# Shaping a nanobody against a bacterial ESAT-6-like protein

The starting design is a nanobody of 118 residues that lies against the helices of a bacterial ESAT-6-like protein, mainly through its CDR2 and CDR3 loops.

Target sequence: MNMDDVHREMLQFRAALLDFNTHLGEALNNLETQHAEIAPHWKDEARQHYDEQWTQLHEIARRYVNQESVTHVEFLNSKLDALDRYLHGG

Starting nanobody: EVQLVESGGRLVRTGGSLRLSCAASGSTSSIINTGWFRQAPGKEREVVALIERRSGIEWHADFVKGRFTISRDNAKNTVYLQMNSLKPEDTAVYYCAALLEHDPRFYWGQGTQVTVSS

A model of the two together, with the target as the first chain:
């Protein structure tokens, strides 16, 4: 695999990551809505266990969507910029 | 803040050709990559082609390789999609998307409808 091929694969990977991050955010928003809809109708001990699991999942996913994903894309942008300058004499 | 406006979508026959345009305005100097996506009814949006603004390096999805070509005119802040050998399965709304240097998300145009008939 030559550096031009690496460059093309990184473009596709960045687009795939952006697409994944967008879909994850949309899915998380949908889950938040569904979680809110069941709350008034489900009030037993199984609900407490569900809420504990929900809180853990939600916290991790929302942190990724709002914070970590931004850092990952910025890292890729930086590396793609460096690769472009290497390949095109920057 | 960029605004993207697609144009050129229309009804064409199988085997025909069509050229889509995506004109960018606003903070266009911040654009680092532009691409075309498409969404057919009942399907998820999928990436068709990408072009890096500075280098001009292109990527095309396998399902359009050899038939579609992305290109750019940086002086006009416009990106094109030349679509040849069109098939009914290419029928979709085609969206232009741009990635800005300091905002790690795609900005989207309104979409342009491409319909390929038998």
């Amino acid at each position: 695999m030559n550096m031009d091929d690496v460059h093309r694969e990184m473009l596709q990977f960045r687009a795939a990551l952006l697409d994944f991050n967008t879909h994850l955010g949309e899915a998380l928003n949908n889950l938040e809505t569904q979680h809110a809809e069941i709350a008034p109708h489900w009030k037993d001990e199984a609900r407490q266990h569900y809420d504990e699991q929900w809180t853990q999942l939600h916290e991790i996913a929302r942190r990724y969507v709002n914070q970590e994903s931004v850092t990952h894309v910025e890292f890729l942008n930086s590396k793609l910029d460096a690769l472009d300058r290497y390949l095109h004499g920057g | 803040e960029v605004q993207l406006v697609e144009s050129g979508g229309r009804l064409v026959r199988t085997g025909g050709s069509l050229r889509l345009s995506c004109a960018a305005s606003g903070s266009t100097s911040s654009i680092i990559n532009t691409g075309w996506f498409r969404q057919a009814p009942g399907k998820e949006r999928e990436v068709v082609a990408l072009i890096e603004r500075r280098s001009g390096i292109e990527w095309h999805a396998d399902f359009v390789k050899g038939r579609f070509t992305i290109s750019r005119d940086n002086a006009k802040n416009t990106v094109y999609l030349q679509m040849n050998s069109l098939k009914p399965e290419d029928t979709a709304v085609y969206y232009c998307a741009a990635l800005l240097e300091h905002d790690p998300r795609f900005y989207w145009g309104q979409g342009t409808q491409v319909t390929v008939s038998s």

All structures and binding changes here come from computation, and only experiments could confirm them. Numbering runs sequentially along each chain and follows no antibody scheme. Target residues are identified as such, and all others belong to the nanobody.

In CDR2, L50, I57 and W59 cover a patch formed by target H7, L11, Q12, A15 and H88. E52 makes a salt bridge with target R14, R54 makes another with target D81, and S55 hydrogen-bonds to target D84. In CDR3, L99 and F106 meet at target L18, while P104 rests on target V70 and V73. CDR1 contributes I32, which lies against target N77.

## The contact surfaces of CDR2 and CDR3

Design 1 substitutes P to M at position 104, replacing the ring that sits on target V70 and V73. Predicted binding is reduced, and the start remains the reference, the best design so far on which each variant is built. The variant has no reliable modelled position on the target. Methionine is also nonpolar, so the loss may reflect its greater length or a less constrained loop.

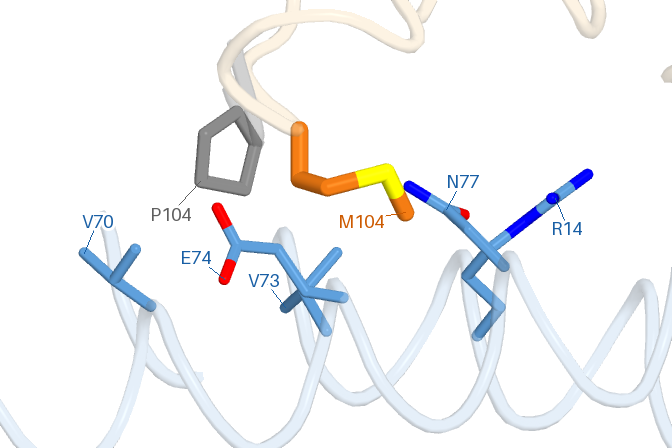
P to M at position 104, overlaid on the earlier pose, with the old side chain in gray, the new one in orange and target residues including V70 and V73 in blue. Only one of the repeated predictions is pictured each time, with dashes for its possible hydrogen bonds; the text counts only contacts that most of the models share.

Design 2 combines L to F at position 50 with S to T at position 55. L50 touches target L11, Q12 and A15, and S55 hydrogen-bonds to target D84. The pair reduces predicted binding and is dropped. No dependable complex emerges. A phenyl ring may be too bulky so close to the helix, although the added methyl group of threonine could also be responsible.

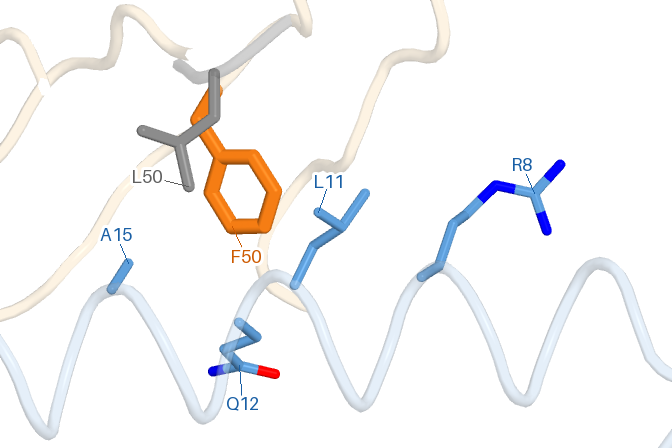
L to F at position 50, with target R8, L11, Q12 and A15.

Design 3 changes L to W at position 99 and F to L at position 106. L99 lies against target R14 and L18, and F106 against target A15 and L18. Again predicted binding is reduced, and the new contacts are uncertain. Both positions stay hydrophobic, which suggests that the distribution of bulk around target L18 matters.

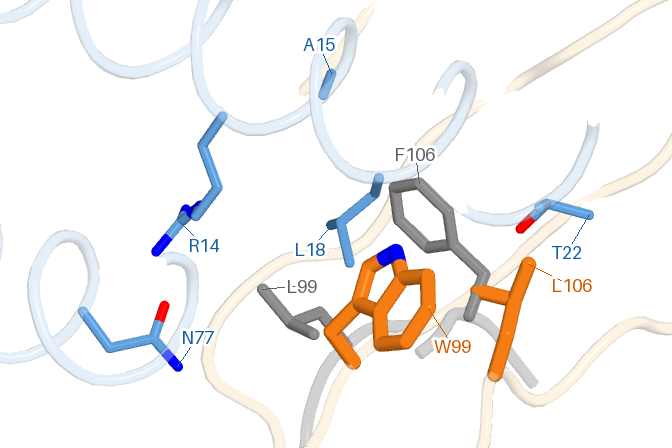
L to W at position 99 and F to L at position 106, overlaid on the earlier pose near target R14, A15 and L18.

Design 4 pairs W to Y at position 59 in CDR2 with R to V at position 105 in CDR3. W59 rests on target Q12, while R105 only grazes target L18. Predicted binding improves, and this design becomes the reference.

Y59 keeps the contact with target Q12 and adds a hydrogen bond to it, and V105 settles against target N21 and T22. Nearby, the backbones of H102 and P104 gain hydrogen bonds to target E74 and N21 respectively, though P104 loses its contact with target V73. The compact valine may let CDR3 seat more closely, but this design alone cannot separate the two substitutions.

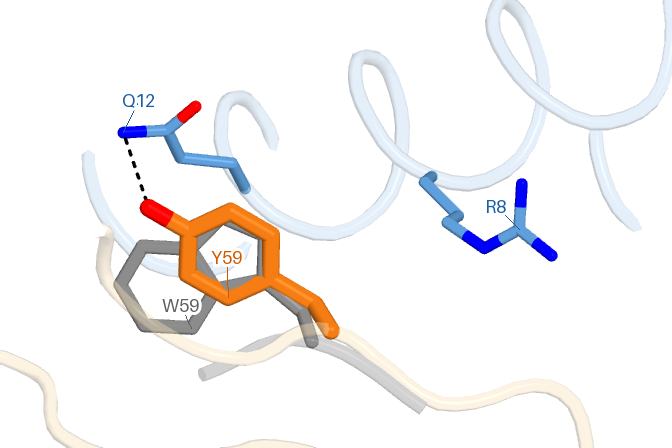
W to Y at position 59, beside target R8 and Q12.

Design 5 introduces R to Y at position 54 and P to N at position 104. In the reference, R54 pairs with target D84 but sits near the like charge of target R85. P104 touches target S69 and V70 and bonds through its backbone to target N21. Predicted binding is essentially unchanged, so neither substitution is kept.

Y54 finds no lasting partner. N104 preserves the contacts of proline and adds hydrogen bonds to target S69 and the backbone of target V65. These gains may offset the lost salt bridge, or both changes may simply matter little.

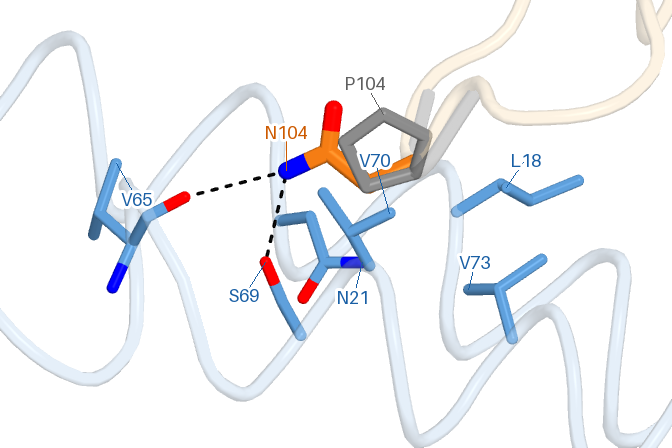
P to N at position 104, with target residues including N21, V65, S69 and V70.

## CDR3 and the surface around target L18

Design 6 makes a single substitution, L to Q at position 99, where leucine lies against target R14 and L18. The result is improved predicted binding and a new reference.

Glutamine retains that packing and adds hydrogen bonds to target R14 and N77. It probably suits this mixed surface because its methylene groups can pack while its amide reaches polar partners that leucine cannot bond to. Elsewhere, framework R45 gains a hydrogen bond to target H23, the F106 backbone gains one to target T22, and I57 reaches target D84. I32 eases away from target N77.

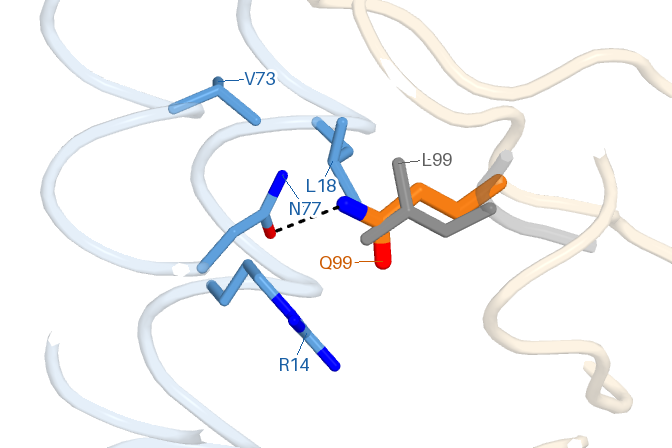
L to Q at position 99, among target R14, L18, V73 and N77.

Design 7 applies Q to L at position 99 and F to Q at position 106. Q99 bonds to target R14 and N77, and the F106 ring covers target A15 and L18. Predicted binding is greatly reduced, with no trustworthy placement of the nanobody. Returning to leucine gives up the previous gain, but design 4 also has L99 and does settle on the target. The only difference from that design is Q106, which points to a need for the hydrophobic ring.

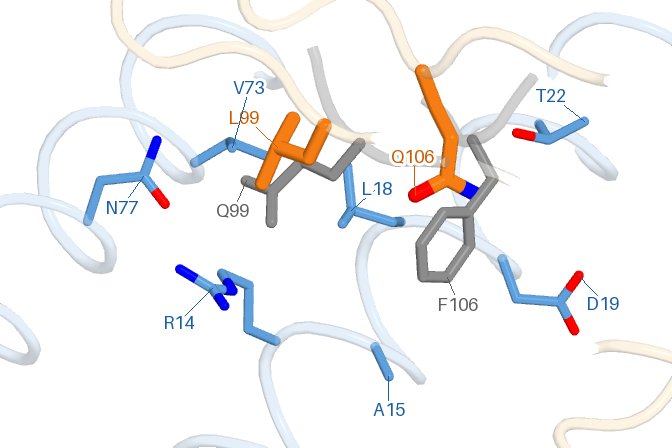
Q to L at position 99 and F to Q at position 106, with target residues including R14, A15, L18 and N77.

Design 8 changes V to R at position 105, where valine contacts target N21 and T22. This alone sharply reduces predicted binding and leaves the bound arrangement unresolved. A long, charged side chain probably fits poorly where valine sits against the helix. The result supports the inference that V105 contributes to the gain in design 4.

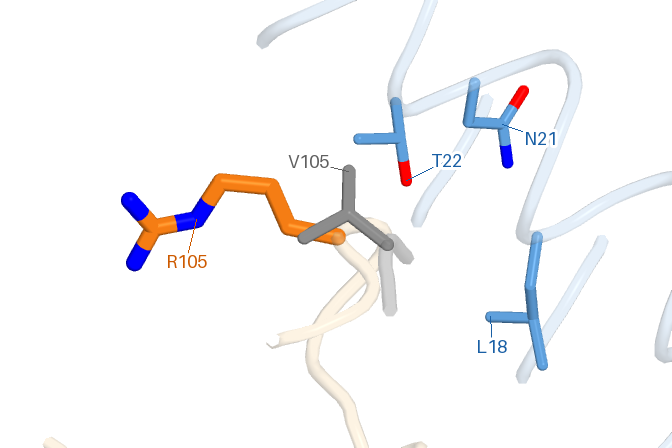
V to R at position 105, overlaid on the earlier pose beside target L18, N21 and T22.

Design 9 substitutes D to V at position 103, which only brushes target L18 and V73. Predicted binding stays about level, and the reference keeps aspartate. Valine makes the same faint contacts, while framework W108 now touches target T22. Position 103 seems too peripheral for a hydrophobic side chain to bury much surface.

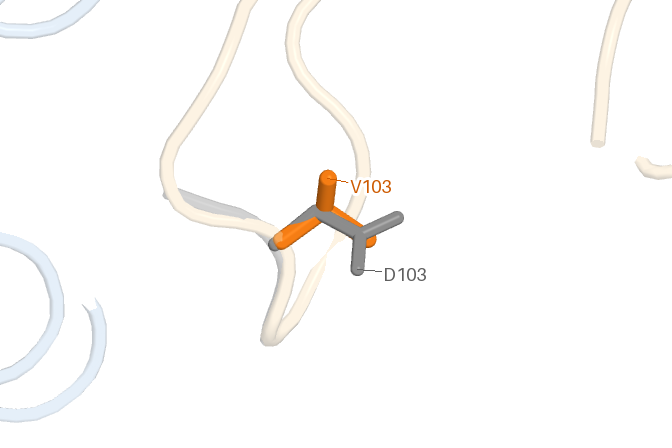
D to V at position 103, with no target residue close enough to be drawn.

## Both loops along the helix from target H7 to T22

Design 10 joins I to L at position 57 with F to D at position 106. I57 contacts target H7, D84 and H88, and F106 covers target A15 and L18. A large reduction in predicted binding follows, and no contacts can be assigned with confidence. Placing a carboxylate on a nonpolar patch near target D19 is the likelier cause, though the altered branching at position 57 may contribute.

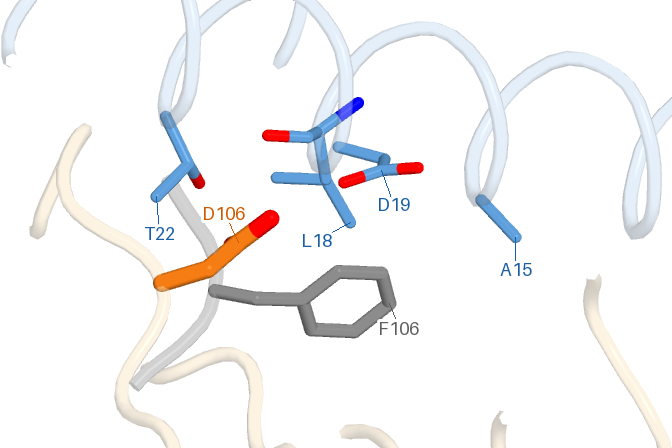
F to D at position 106, overlaid on the earlier pose with target A15, L18, D19 and T22.

Design 11 carries I to K at position 57 and Y to D at position 59. I57 lies against target H7, D84 and H88, while Y59 rests on target R8 and Q12 and hydrogen-bonds to the latter. Predicted binding falls steeply, and the complex is poorly defined. The new charges might seem to complement target D84 and R8, but any attraction apparently fails to repay the lost packing and the cost of removing water from charged groups.

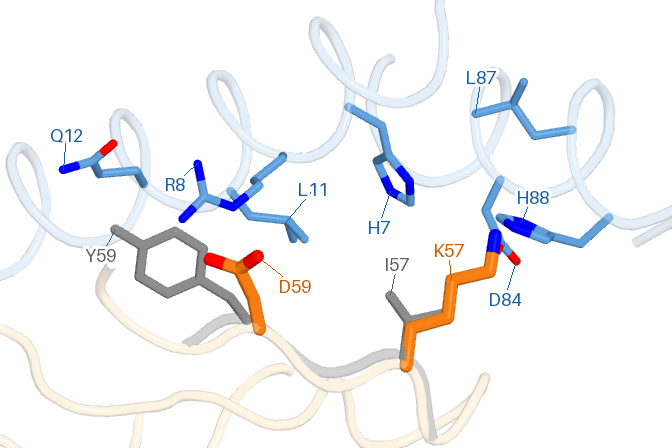
I to K at position 57 and Y to D at position 59, overlaid on the earlier pose near target H7, R8, Q12, D84 and H88.

Design 12 makes two CDR2 substitutions, E to R at position 52 and S to K at position 55. E52 touches target L11 and forms the salt bridge with target R14, whereas S55 now scarcely reaches target D84. Predicted binding is strongly reduced. Without a credible pose the explanation is tentative, but arginine would turn the attraction to target R14 into repulsion. The effect of the lysine cannot be separated.

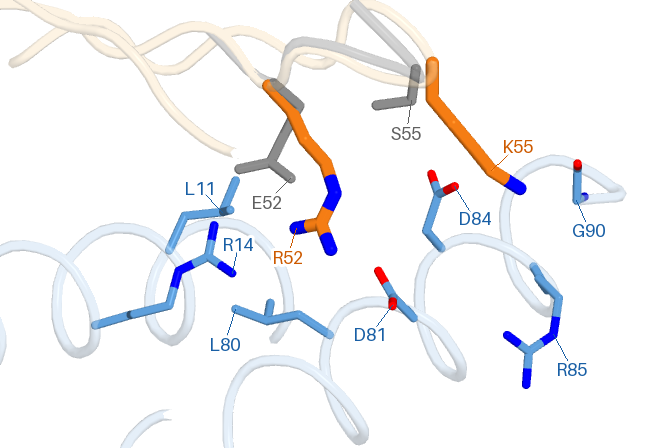
E to R at position 52 and S to K at position 55, overlaid on the earlier pose near target L11, R14, D84 and R85.

Design 13 changes V to E at position 105, the valine that rests on target N21 and T22. Here predicted binding is much reduced, and the nanobody finds no clear seat. Since both arginine and glutamate fare badly, the difficulty is probably length or burial of a charge, whatever its sign.

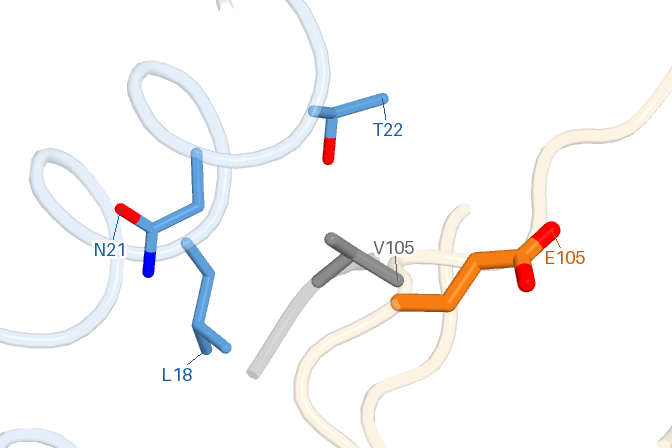
V to E at position 105, overlaid on the earlier pose with target L18, N21 and T22.

Design 14 combines E to W at position 52 with P to L at position 104. E52 pairs with target R14, and P104 sits on target S69 and V70. Together they reduce predicted binding by a wide margin, leaving no reliable structure to inspect. Tryptophan removes the salt bridge and adds bulk. Leucine may fit poorly, as methionine appears to, although the tolerance of asparagine in design 5 suggests that proline is not indispensable.

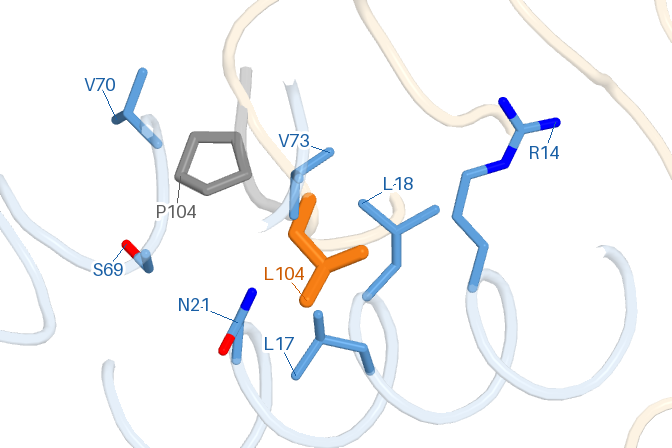
P to L at position 104, overlaid on the earlier pose among target residues including N21, S69, V70 and V73.

Design 15 introduces Y to W at position 59 and D to E at position 103. Y59 contacts target R8 and Q12, with a hydrogen bond to the latter, and D103 skims target L18 and V73. Predicted binding is improved, and both substitutions pass into the reference.

W59 spreads across target R8, L11 and Q12 and hydrogen-bonds to the backbone of target R8. E103 makes only glancing contact with target L18, V73 and E74. The broader indole ring offers a plausible explanation, but neither substitution is tested alone, so the gain belongs to the pair.

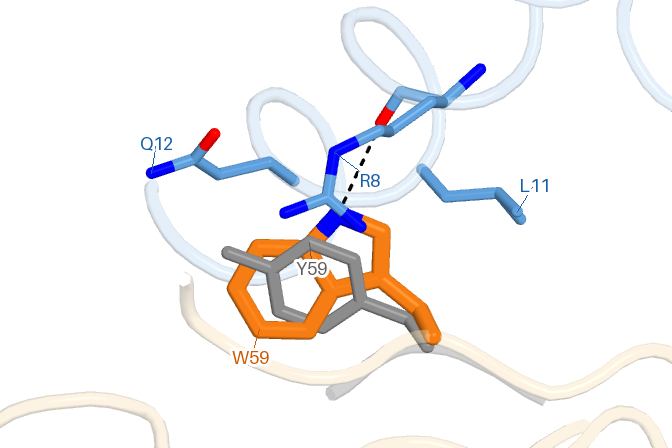
Y to W at position 59, with target R8, L11 and Q12.

Design 16 substitutes I to V at position 32 in CDR1 and F to S at position 106. I32 lightly touches target R14 and N77, while F106 now covers target A15, L18 and D19. The reduction in predicted binding is large, and the binding geometry is uncertain. Serine is probably too small and polar to replace the ring, which seems more consequential than trimming a marginal isoleucine.

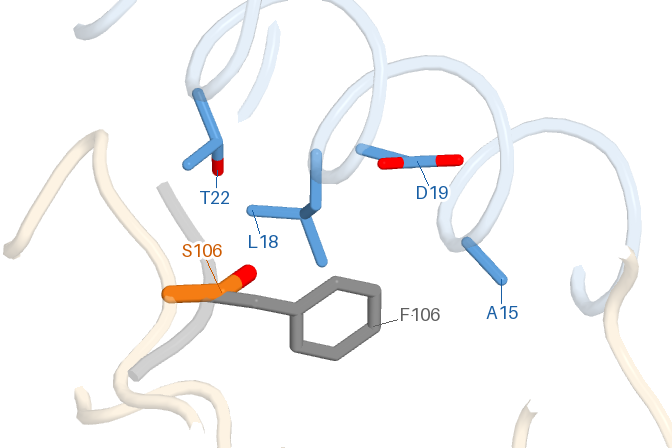
F to S at position 106, overlaid on the earlier pose beside target A15, L18, D19 and T22.

Design 17 pairs L to I at position 50 with E to P at position 103. L50 rests on target A15, and E103 lies at the edge of contact with target L18, V73 and E74. Predicted binding drops sharply, with no dependable contacts to explain why. Proline could distort the backbone between H102 and P104, both of which hydrogen-bond to the target, or the branching of isoleucine could disturb the fit at position 50.

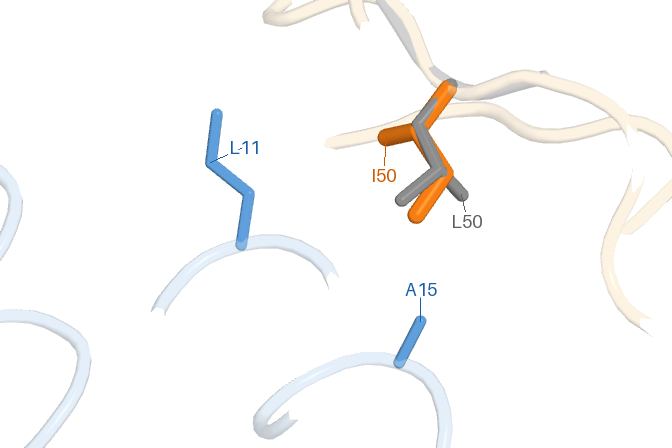
L to I at position 50, overlaid on the earlier pose with target L11 and A15.

## The whole interface

Design 15 is the best of the series, with greatly improved predicted binding over the start and an interface modelled with moderate confidence. Its net substitutions are L to Q at position 99, D to E at position 103 and R to V at position 105, since position 59 has returned to tryptophan.

Final nanobody: EVQLVESGGRLVRTGGSLRLSCAASGSTSSIINTGWFRQAPGKEREVVALIERRSGIEWHADFVKGRFTISRDNAKNTVYLQMNSLKPEDTAVYYCAAQLEHEPVFYWGQGTQVTVSS

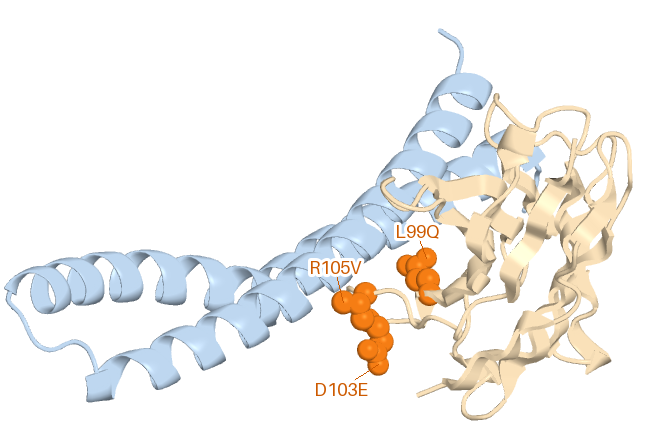
The whole final complex, with the target in pale blue, the nanobody in pale orange and the side chains that differ from the start as orange spheres.

In CDR3, the predictions favor glutamine at position 99, able both to pack and to bond with target R14 and N77, and a compact, uncharged valine at position 105 against target N21 and T22. Single substitutions support both choices. They also favor keeping phenylalanine at position 106 over target A15 and L18, although every replacement there comes with a second substitution. Position 104 suits proline and appears to tolerate asparagine, while position 103 accepts aspartate, glutamate or valine.

In CDR2, where the evidence comes from paired substitutions, the predictions favor leucine at position 50, glutamate at 52 opposite target R14, isoleucine at 57 and an aromatic ring at 59. The framework completes the modelled interface, with F37, R45 and W108 around target D19, and H60 and D62 engaging target R8.

The predictions argue against long charged side chains at position 105 and methionine at 104. Less directly, they disfavor losing the ring at 106 or the acid at 52, placing charges at 57 and 59, and introducing tryptophan at 99, proline at 103 or leucine at 104. Overall, they favor a binder that keeps the target's nonpolar patches closely covered and adds hydrogen bonds where it can do so without giving up that packing.